User: The target is the ECF RNA polymerase sigma factor SigE from a Flavobacteriales bacterium.

Target sequence: MDPKRAYFAPLNERCQMVMDLAAYNRCVDAHSDALFRFALKHLRDRDNAKDIVQDSFLRLWLKLDTVDENKCRSYLFTTAHNLIVDRSRRRKFVTRYADGHENILVAHQSKYGLKDELDRLLDTLPPIQRSLVLLRDLEGFAYQEIADMTGLDMTKVKVYLFRARKALQERIGDPALVA

Starting minibinder: MTIKEIAKALLKAIEKGDSFKSLKKALKDDNGDSEDLLDLLDDVIFFANIYGGGDEDDADKIAKFLKKLIK

The two are predicted to dock like this:
């Protein structure tokens, strides 16, 4: 689709786009790798992670008239977080649909002890705590941003993050062993 | 780059007051599109932040963790 054509099409549909196609493409270039890594560390399934990323960007596309470019990162990660958490809440019926054959193969192919250990330890966390530690410690979102993304109050954000970090620190043990 | 080399670079960034995101960008620019290097860098940064409480204000804990990785 021609980006210039997209801007001139609203005259027929009365559409007012806040973020243009060039801005959307900059958001894709800037954030798609990080969003995929976030989803993959959460789910440990490449196909499910790709689905989360694709769905997140589709939802951003549908919101070009309301989302500013400087807010697209927050929007994308909020969207991915919600999609992942909603999926985990429904998981008791999805076990047969989310066959984990690819997950088994991925675990056997790790070439870095650190990556495999981190991914394994993240699996031990409840999904909300896993998301909090990823948003804070990998992605660098501020505590207030995380509260807004998750719908948790600041006290719960800090408590859950402390619990997640403490659990991971205890399981990591001596950092030299993973090096 | 190895884990030890990455840990040394991150420790140097803490000493200079540079952000890890700035270091990641510089390493990406210097090394091109090496996904294995960037994945490893992300994992070392993540590990360091977990150990240090995930706050740049706790640079002493992060530096202590990075020094253990170098050994």
């Amino acid at each position: 689709m021609d980006p210039k054509r997209a801007y001139f099409a609203p005259l027929n549909e009365r559409c007012q786009m806040v973020m243009d196609l060039a801005a959307y493409n900059r958001c894709v270039d800037a954030h798609s790798d990080a969003l995929f890594r976030f989803a993959l560390k959460h789910l440990r399934d490449r196909d499910n992670a790709k689905d989360i990323v694709q769905d997140s960007f589709l939802r951003l596309w549908l919101k070009l008239d309301t989302v500013d470019e400087n807010k697209c990162r927050s929007y994308l990660f909020t969207t991915a977080h919600n999609l992942i958490v909603d999926r985990s809440r429904r998981r008791k019926f999805v076990t047969r649909y989310a066959d984990g054959h690819e997950n088994i193969l991925v675990a056997h192919q790790s070439k870095y002890g650190l990556k495999d250990e981190l991914d394994r330890l993240l699996d031990t966390l409840p999904p909300i705590q896993r998301s909090l530690v990823l948003l804070r410690d990998l992605e660098g979102f501020a505590y207030q941003e995380i509260a807004d993304m998750t719908g948790l109050d600041m006290t719960k954000v800090k408590v859950y993050l402390f619990r997640a970090r403490k659990a991971l620190q205890e399981r990591i043990g001596d950092p030299a062993l993973v090096a | 780059m190895t884990i030890k080399e990455i840990a040394k670079a991150l420790l140097k960034a803490i000493e200079k007051g540079d952000s890890f995101k700035s270091l990641k960008k510089a390493l990406k620019d210097d090394n091109g599109d090496s996904e294995d290097l960037l994945d490893l860098l992300d994992d070392v940064i993540f590990f360091a932040n977990i150990y240090g409480g995930g706050d740049e204000d706790d640079a002493d804990k992060i530096a202590k963790f990075l020094k253990k990785l170098i050994k």

Expert: All structures and outcomes here are computed predictions, untested by experiment.

User: Do D39N and L40K improve predicted binding?

Expert: No, they are roughly neutral. Both binder positions, in helix 3, lack steady target contacts before and after, which may be why changing their charge matters little. The starting sequence remains the working design.

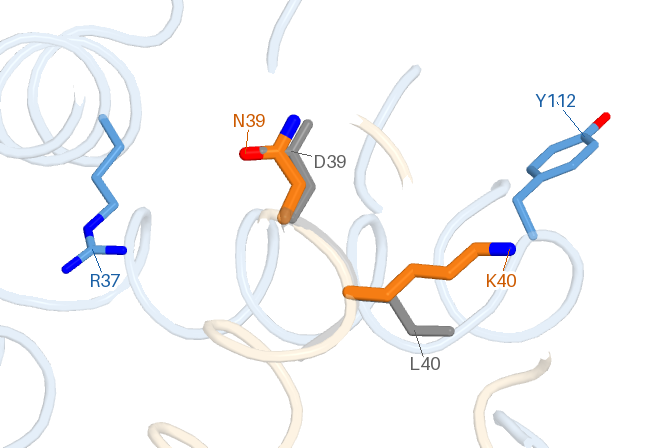
D39N and L40K near target Arg37 and Tyr112, with old side chains gray, new ones orange and target residues blue. Only one of the repeated predictions is pictured each time, with dashes for its possible hydrogen bonds; the discussion ignores those that don't recur across predictions.

User: Which way do L40K and F46I shift predicted affinity?

Expert: Upward, and both are kept. In helix 3, Phe46 lies against target Leu118, Leu122, Val133, Leu134, Asp137 and Leu138, whereas Ile46 touches just Leu118 and Leu138. Lys40 makes no steady contact, while binder Glu35 gains a salt bridge to target Arg46. A smaller hydrophobic group may let the helix settle better, though neither replacement is tested alone.

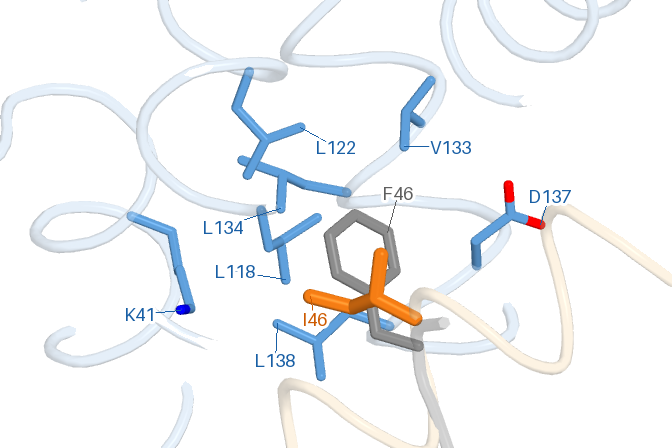
F46I with target Leu118, Leu122, Val133, Leu134, Asp137 and Leu138.

User: Is a version with D43V, I50V and D57L expected to bind better than the working design?

Expert: No, it is on a par and is set aside. Val43 loses the salt bridge to target Lys41 but still rests on Leu114, Lys115 and Leu118. Val50 lets go of target Val133, and Leu57, in a loop, gives up salt bridges to target Arg136 and Arg165. Binder Asp42 now pairs with target Lys41, perhaps offsetting some of this.

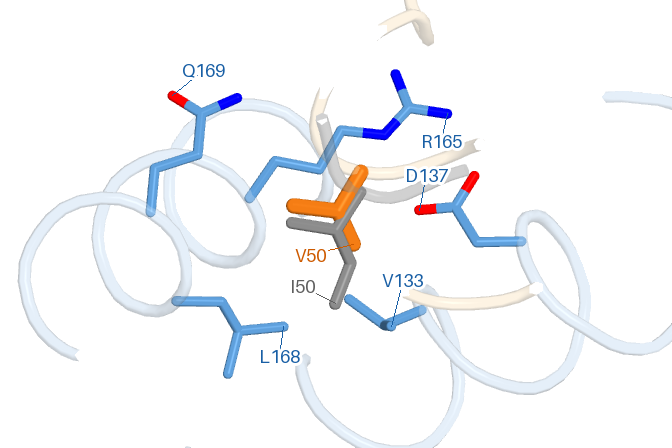
I50V with target Val133, Asp137, Arg165, Leu168 and Gln169.

User: What is the predicted effect of E35F and K68R?

Expert: Neutral, so neither stays. At the binder's position 35, a salt bridge to target Arg46 gives way to phenylalanine packing against target Phe36, Arg37 and Leu40, possibly an even trade. In helix 4, Arg68 meets target Pro175 just as lysine does.

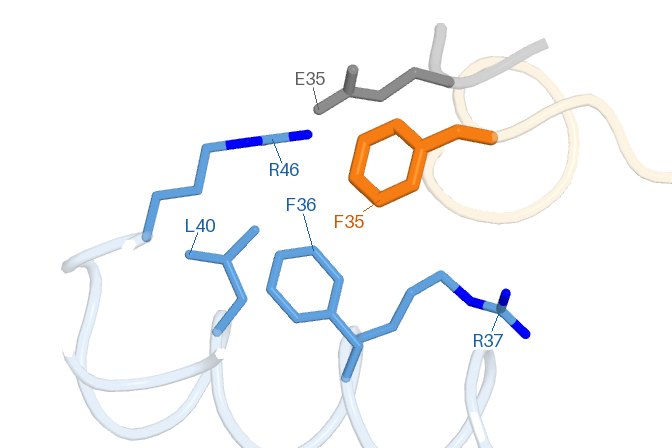
E35F with target Phe36, Arg37, Leu40 and Arg46.

User: Where does the D39E, N49S variant land relative to the working design?

Expert: Below it in predicted binding, so it is dropped. In the working design, Asp39 forms a salt bridge with target Arg37; the longer Glu39 pairs with target Lys115 instead. Asn49 hydrogen-bonds to the backbone of target Asp137, and Ser49 still bonds to that residue. Binder Asp57 also loses its salt bridges. Side-chain reach may matter at either replaced position.

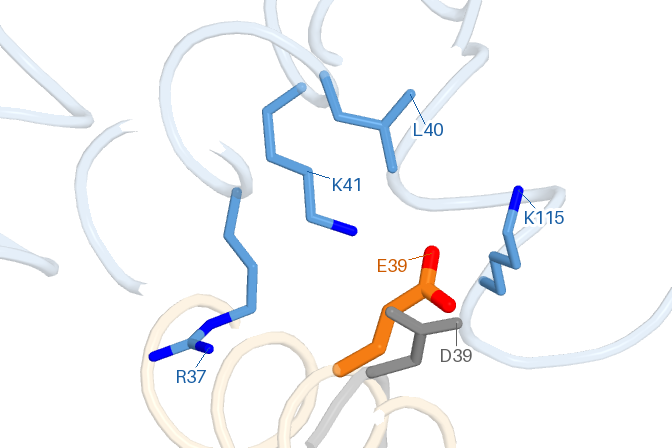
D39E with target Arg37, Leu40, Lys41 and Lys115.

User: Do D39P, V44L and D55Q improve modelled binding?

Expert: No, they make it worse and are discarded. Pro39 touches target Arg37 without a salt bridge, and proline can distort a helix. Binder Glu35 also loses its pairing with target Arg46. Leu44 only grazes target Leu114, like valine, and loop position 55 has no steady contact either way. Proline is a plausible cause, but is not isolated.

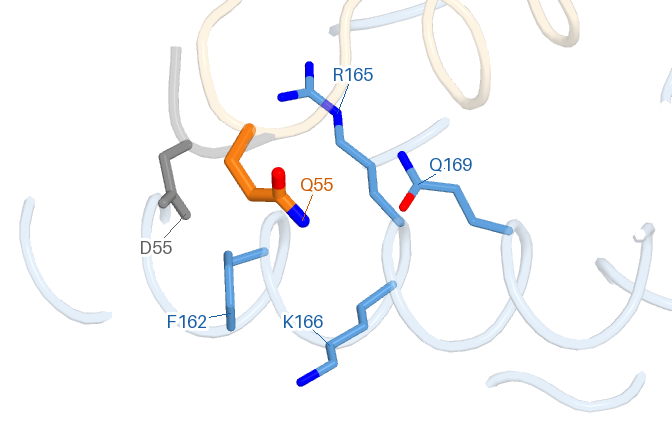
D55Q near target Phe162, Arg165, Lys166 and Gln169.

User: How do I50V, G54L and K68L shift predicted affinity?

Expert: In neither direction, so the working design stands. Val50 keeps target Arg165 and Leu168 and adds Asp137, but loses Val133 and the backbone hydrogen bond to Gln169. Leu54 turns a glancing loop contact into packing on target Arg165, Lys166 and Gln169, while Leu68 draws back from target Pro175. Gains and losses may cancel.

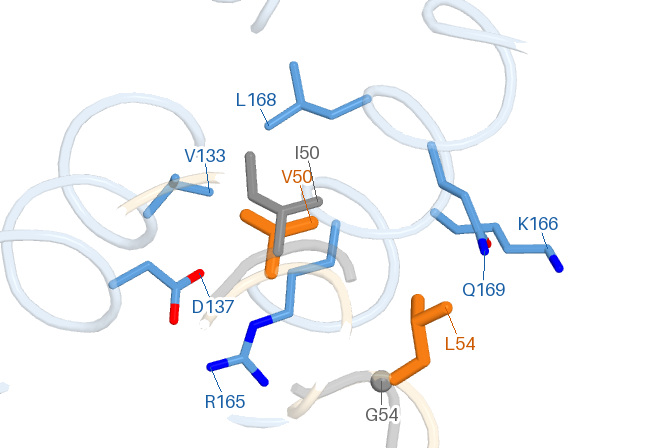
I50V and G54L with target Val133, Asp137, Arg165, Lys166, Leu168 and Gln169.

User: Is predicted binding stronger with K21Q, K28R and L38M?

Expert: Yes, and all three are carried forward. Lys21, in helix 2, sits near the similarly charged target Arg73. Neutral Gln21 removes that repulsion and hydrogen-bonds to the backbone of target Leu138 and Glu139. Arg28 brushes target Asp29 and Ala30 instead of Asp33, and Met38 only skims target Arg37, losing a backbone hydrogen bond. Gln21 offers the clearest explanation, though this step cannot separate the three.

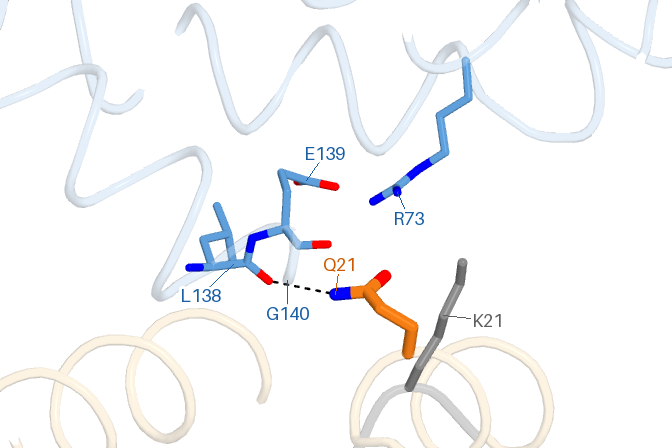
K21Q with target Arg73, Leu138, Glu139 and Gly140.

User: What is the computed effect of N49F and D58N?

Expert: Negative, and neither is kept. Phe49 still lies against target Asp137 but cannot supply asparagine's hydrogen bond to its backbone. Binder position 58 has no steady contact in either form, so the lost bond is the likelier reason.

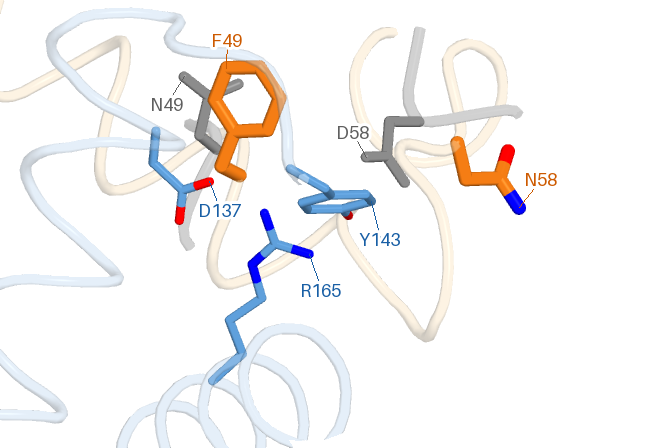
N49F and D58N near target Asp137, Tyr143 and Arg165.

User: Where does the M38E, G53K variant land in the predictions?

Expert: Below the working design, which stays. Glu38 moves against target Arg37 without forming a salt bridge. In the binder's loop, Gly53 lightly touches target Arg165 and Gln169, while Lys53 presses on Arg165. Placing a positive charge there, or losing glycine's flexibility, could be the cost.

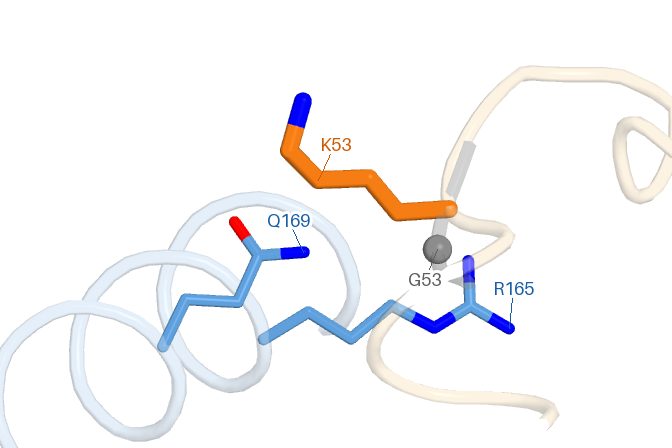
G53K with target Arg165 and Gln169.

User: Do K24L and Y51F improve predicted binding?

Expert: No, they make it far worse and are dropped. Leu24, in helix 2, loses lysine's faint contact with target Leu138 and Glu139, and nearby binder Gln21 loses its hydrogen bonds to both. Phe51 keeps tyrosine's packing on target Ile172 and Pro175 but lacks the backbone hydrogen bond to Gln169. A loosened helix 2 may contribute, but the replacements are not separated.

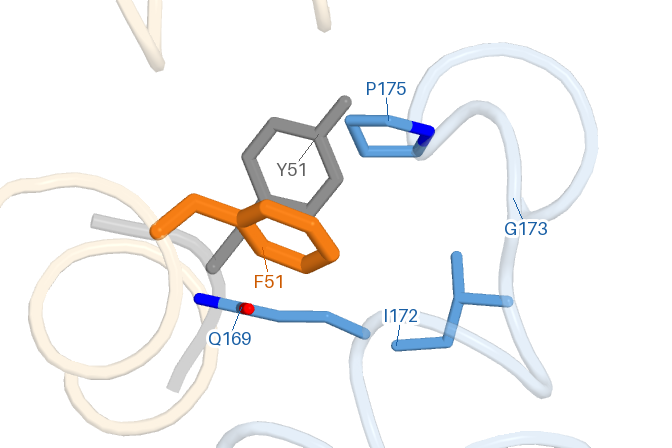
Y51F with target Gln169, Ile172, Gly173 and Pro175.

User: Which way do D39N, I45A and L69I move expected affinity?

Expert: Sharply downward, so none stays. Asn39 cannot keep the salt bridge to target Arg37, a bond absent from the starting design, where this replacement was part of a neutral step. Ala45 loses a light touch on target Leu138, and Ile69 meets target Ala179 as leucine does. Binder Gln21 also releases target Glu139. These losses may add up, but do not fully explain so large a fall.

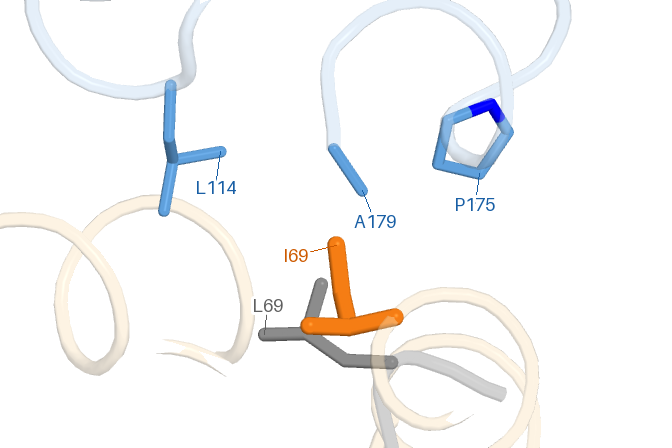
L69I with target Leu114, Pro175 and Ala179.

User: Is the F47I, Y51M version predicted to bind better than the working design?

Expert: Yes, and both are adopted. Ile47 keeps phenylalanine's contacts with target Leu114 and Leu118 but leaves Ile172 and Val178. Met51 rests on target Gln169, giving up tyrosine's hydrogen bond there and its contacts with Ile172 and Pro175. Binder Ile50 gains target Asp137. Shedding two rings may seat helix 3 better, although the contacts alone do not explain the gain.

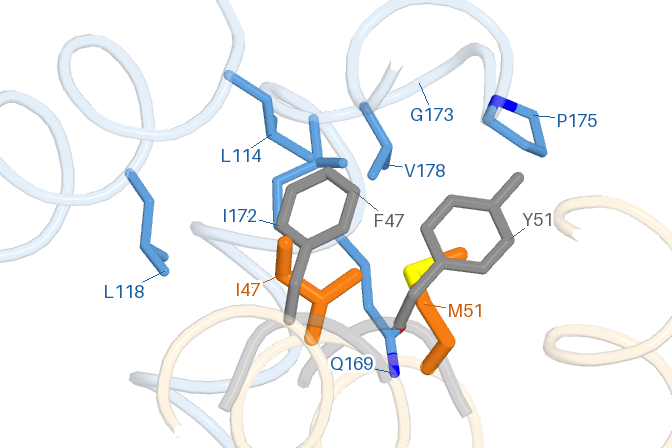
F47I and Y51M with target Leu114, Leu118, Gln169, Ile172, Pro175 and Val178.

User: What do D42Y and D43S do to modelled binding?

Expert: The effect is negative, so both are set aside. Tyr42 keeps target Leu138, adds Arg37 and hydrogen-bonds to target Asp33. Ser43 reduces the salt bridge with target Lys41 to a hydrogen bond and loses Leu118. Since the earlier Val43 variant holds level without that bridge, lost packing or tyrosine's bulk may matter more.

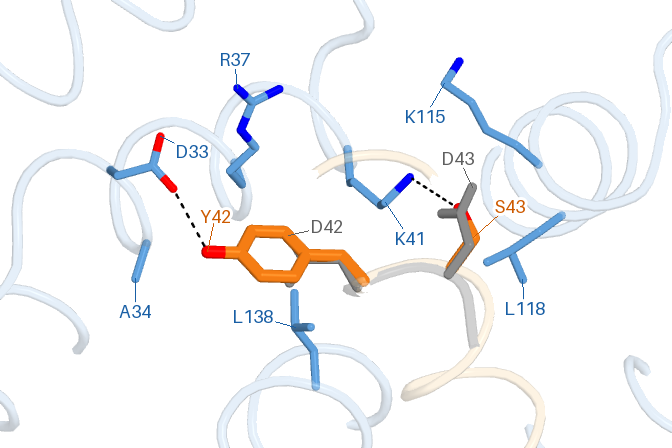
D42Y and D43S with target Asp33, Arg37, Lys41, Lys115, Leu118 and Leu138.

User: Where does the Q21W, D33I variant land in predicted binding?

Expert: Below the working design, and it is dropped. Trp21 leans on target Arg73 and forfeits glutamine's hydrogen bonds to target Leu138 and Glu139. Ile33, in a binder loop, removes a like-charge pairing with the target's own Asp33 but makes no steady contact. The lost bonds probably outweigh that relief.

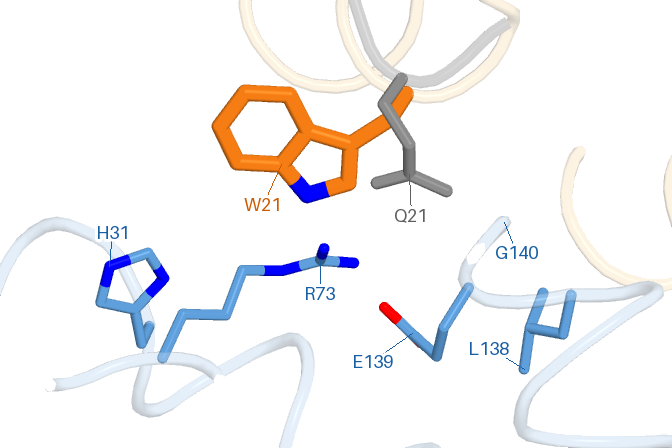
Q21W with target Arg73, Leu138 and Glu139.

User: Which design is best overall?

Expert: The one carrying K21Q, K28R, L38M, L40K, F46I, F47I and Y51M. It is predicted to bind far better than the start, with a confidently modelled interface.

Final sequence: MTIKEIAKALLKAIEKGDSFQSLKKALRDDNGDSEDLMDKLDDVIIIANIMGGGDEDDADKIAKFLKKLIK

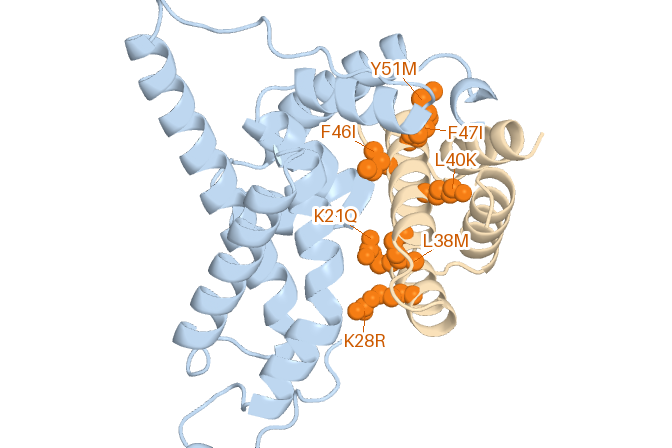
The final complex, with the target pale blue, the binder pale orange and side chains that differ from the start as orange spheres.

User: What does this target want from a binder?

Expert: The predictions favor medium-sized, nonaromatic hydrophobic side chains along helix 3: Ile46 and Ile47 against target Leu114, Leu118 and Leu138, Ile50 against Val133 and Leu168, and Met51 against Gln169. From helix 4, Phe65 and Leu69 cover target Pro175.

Around that core, they favor neutral amides at binder positions 21 and 49, bonding to the target backbone from Asp137 to Glu139, and a short acid at 39 for target Arg37. Binder Glu35, Asp43 and Asp57 add salt bridges, though each can be replaced in a variant that holds level.

They disfavor variants with aromatic rings in place of those amides, proline in helix 3, lysine beside target Arg165, or helix 2 pulled away from target Glu139. Because every step combines replacements, these preferences remain inferences.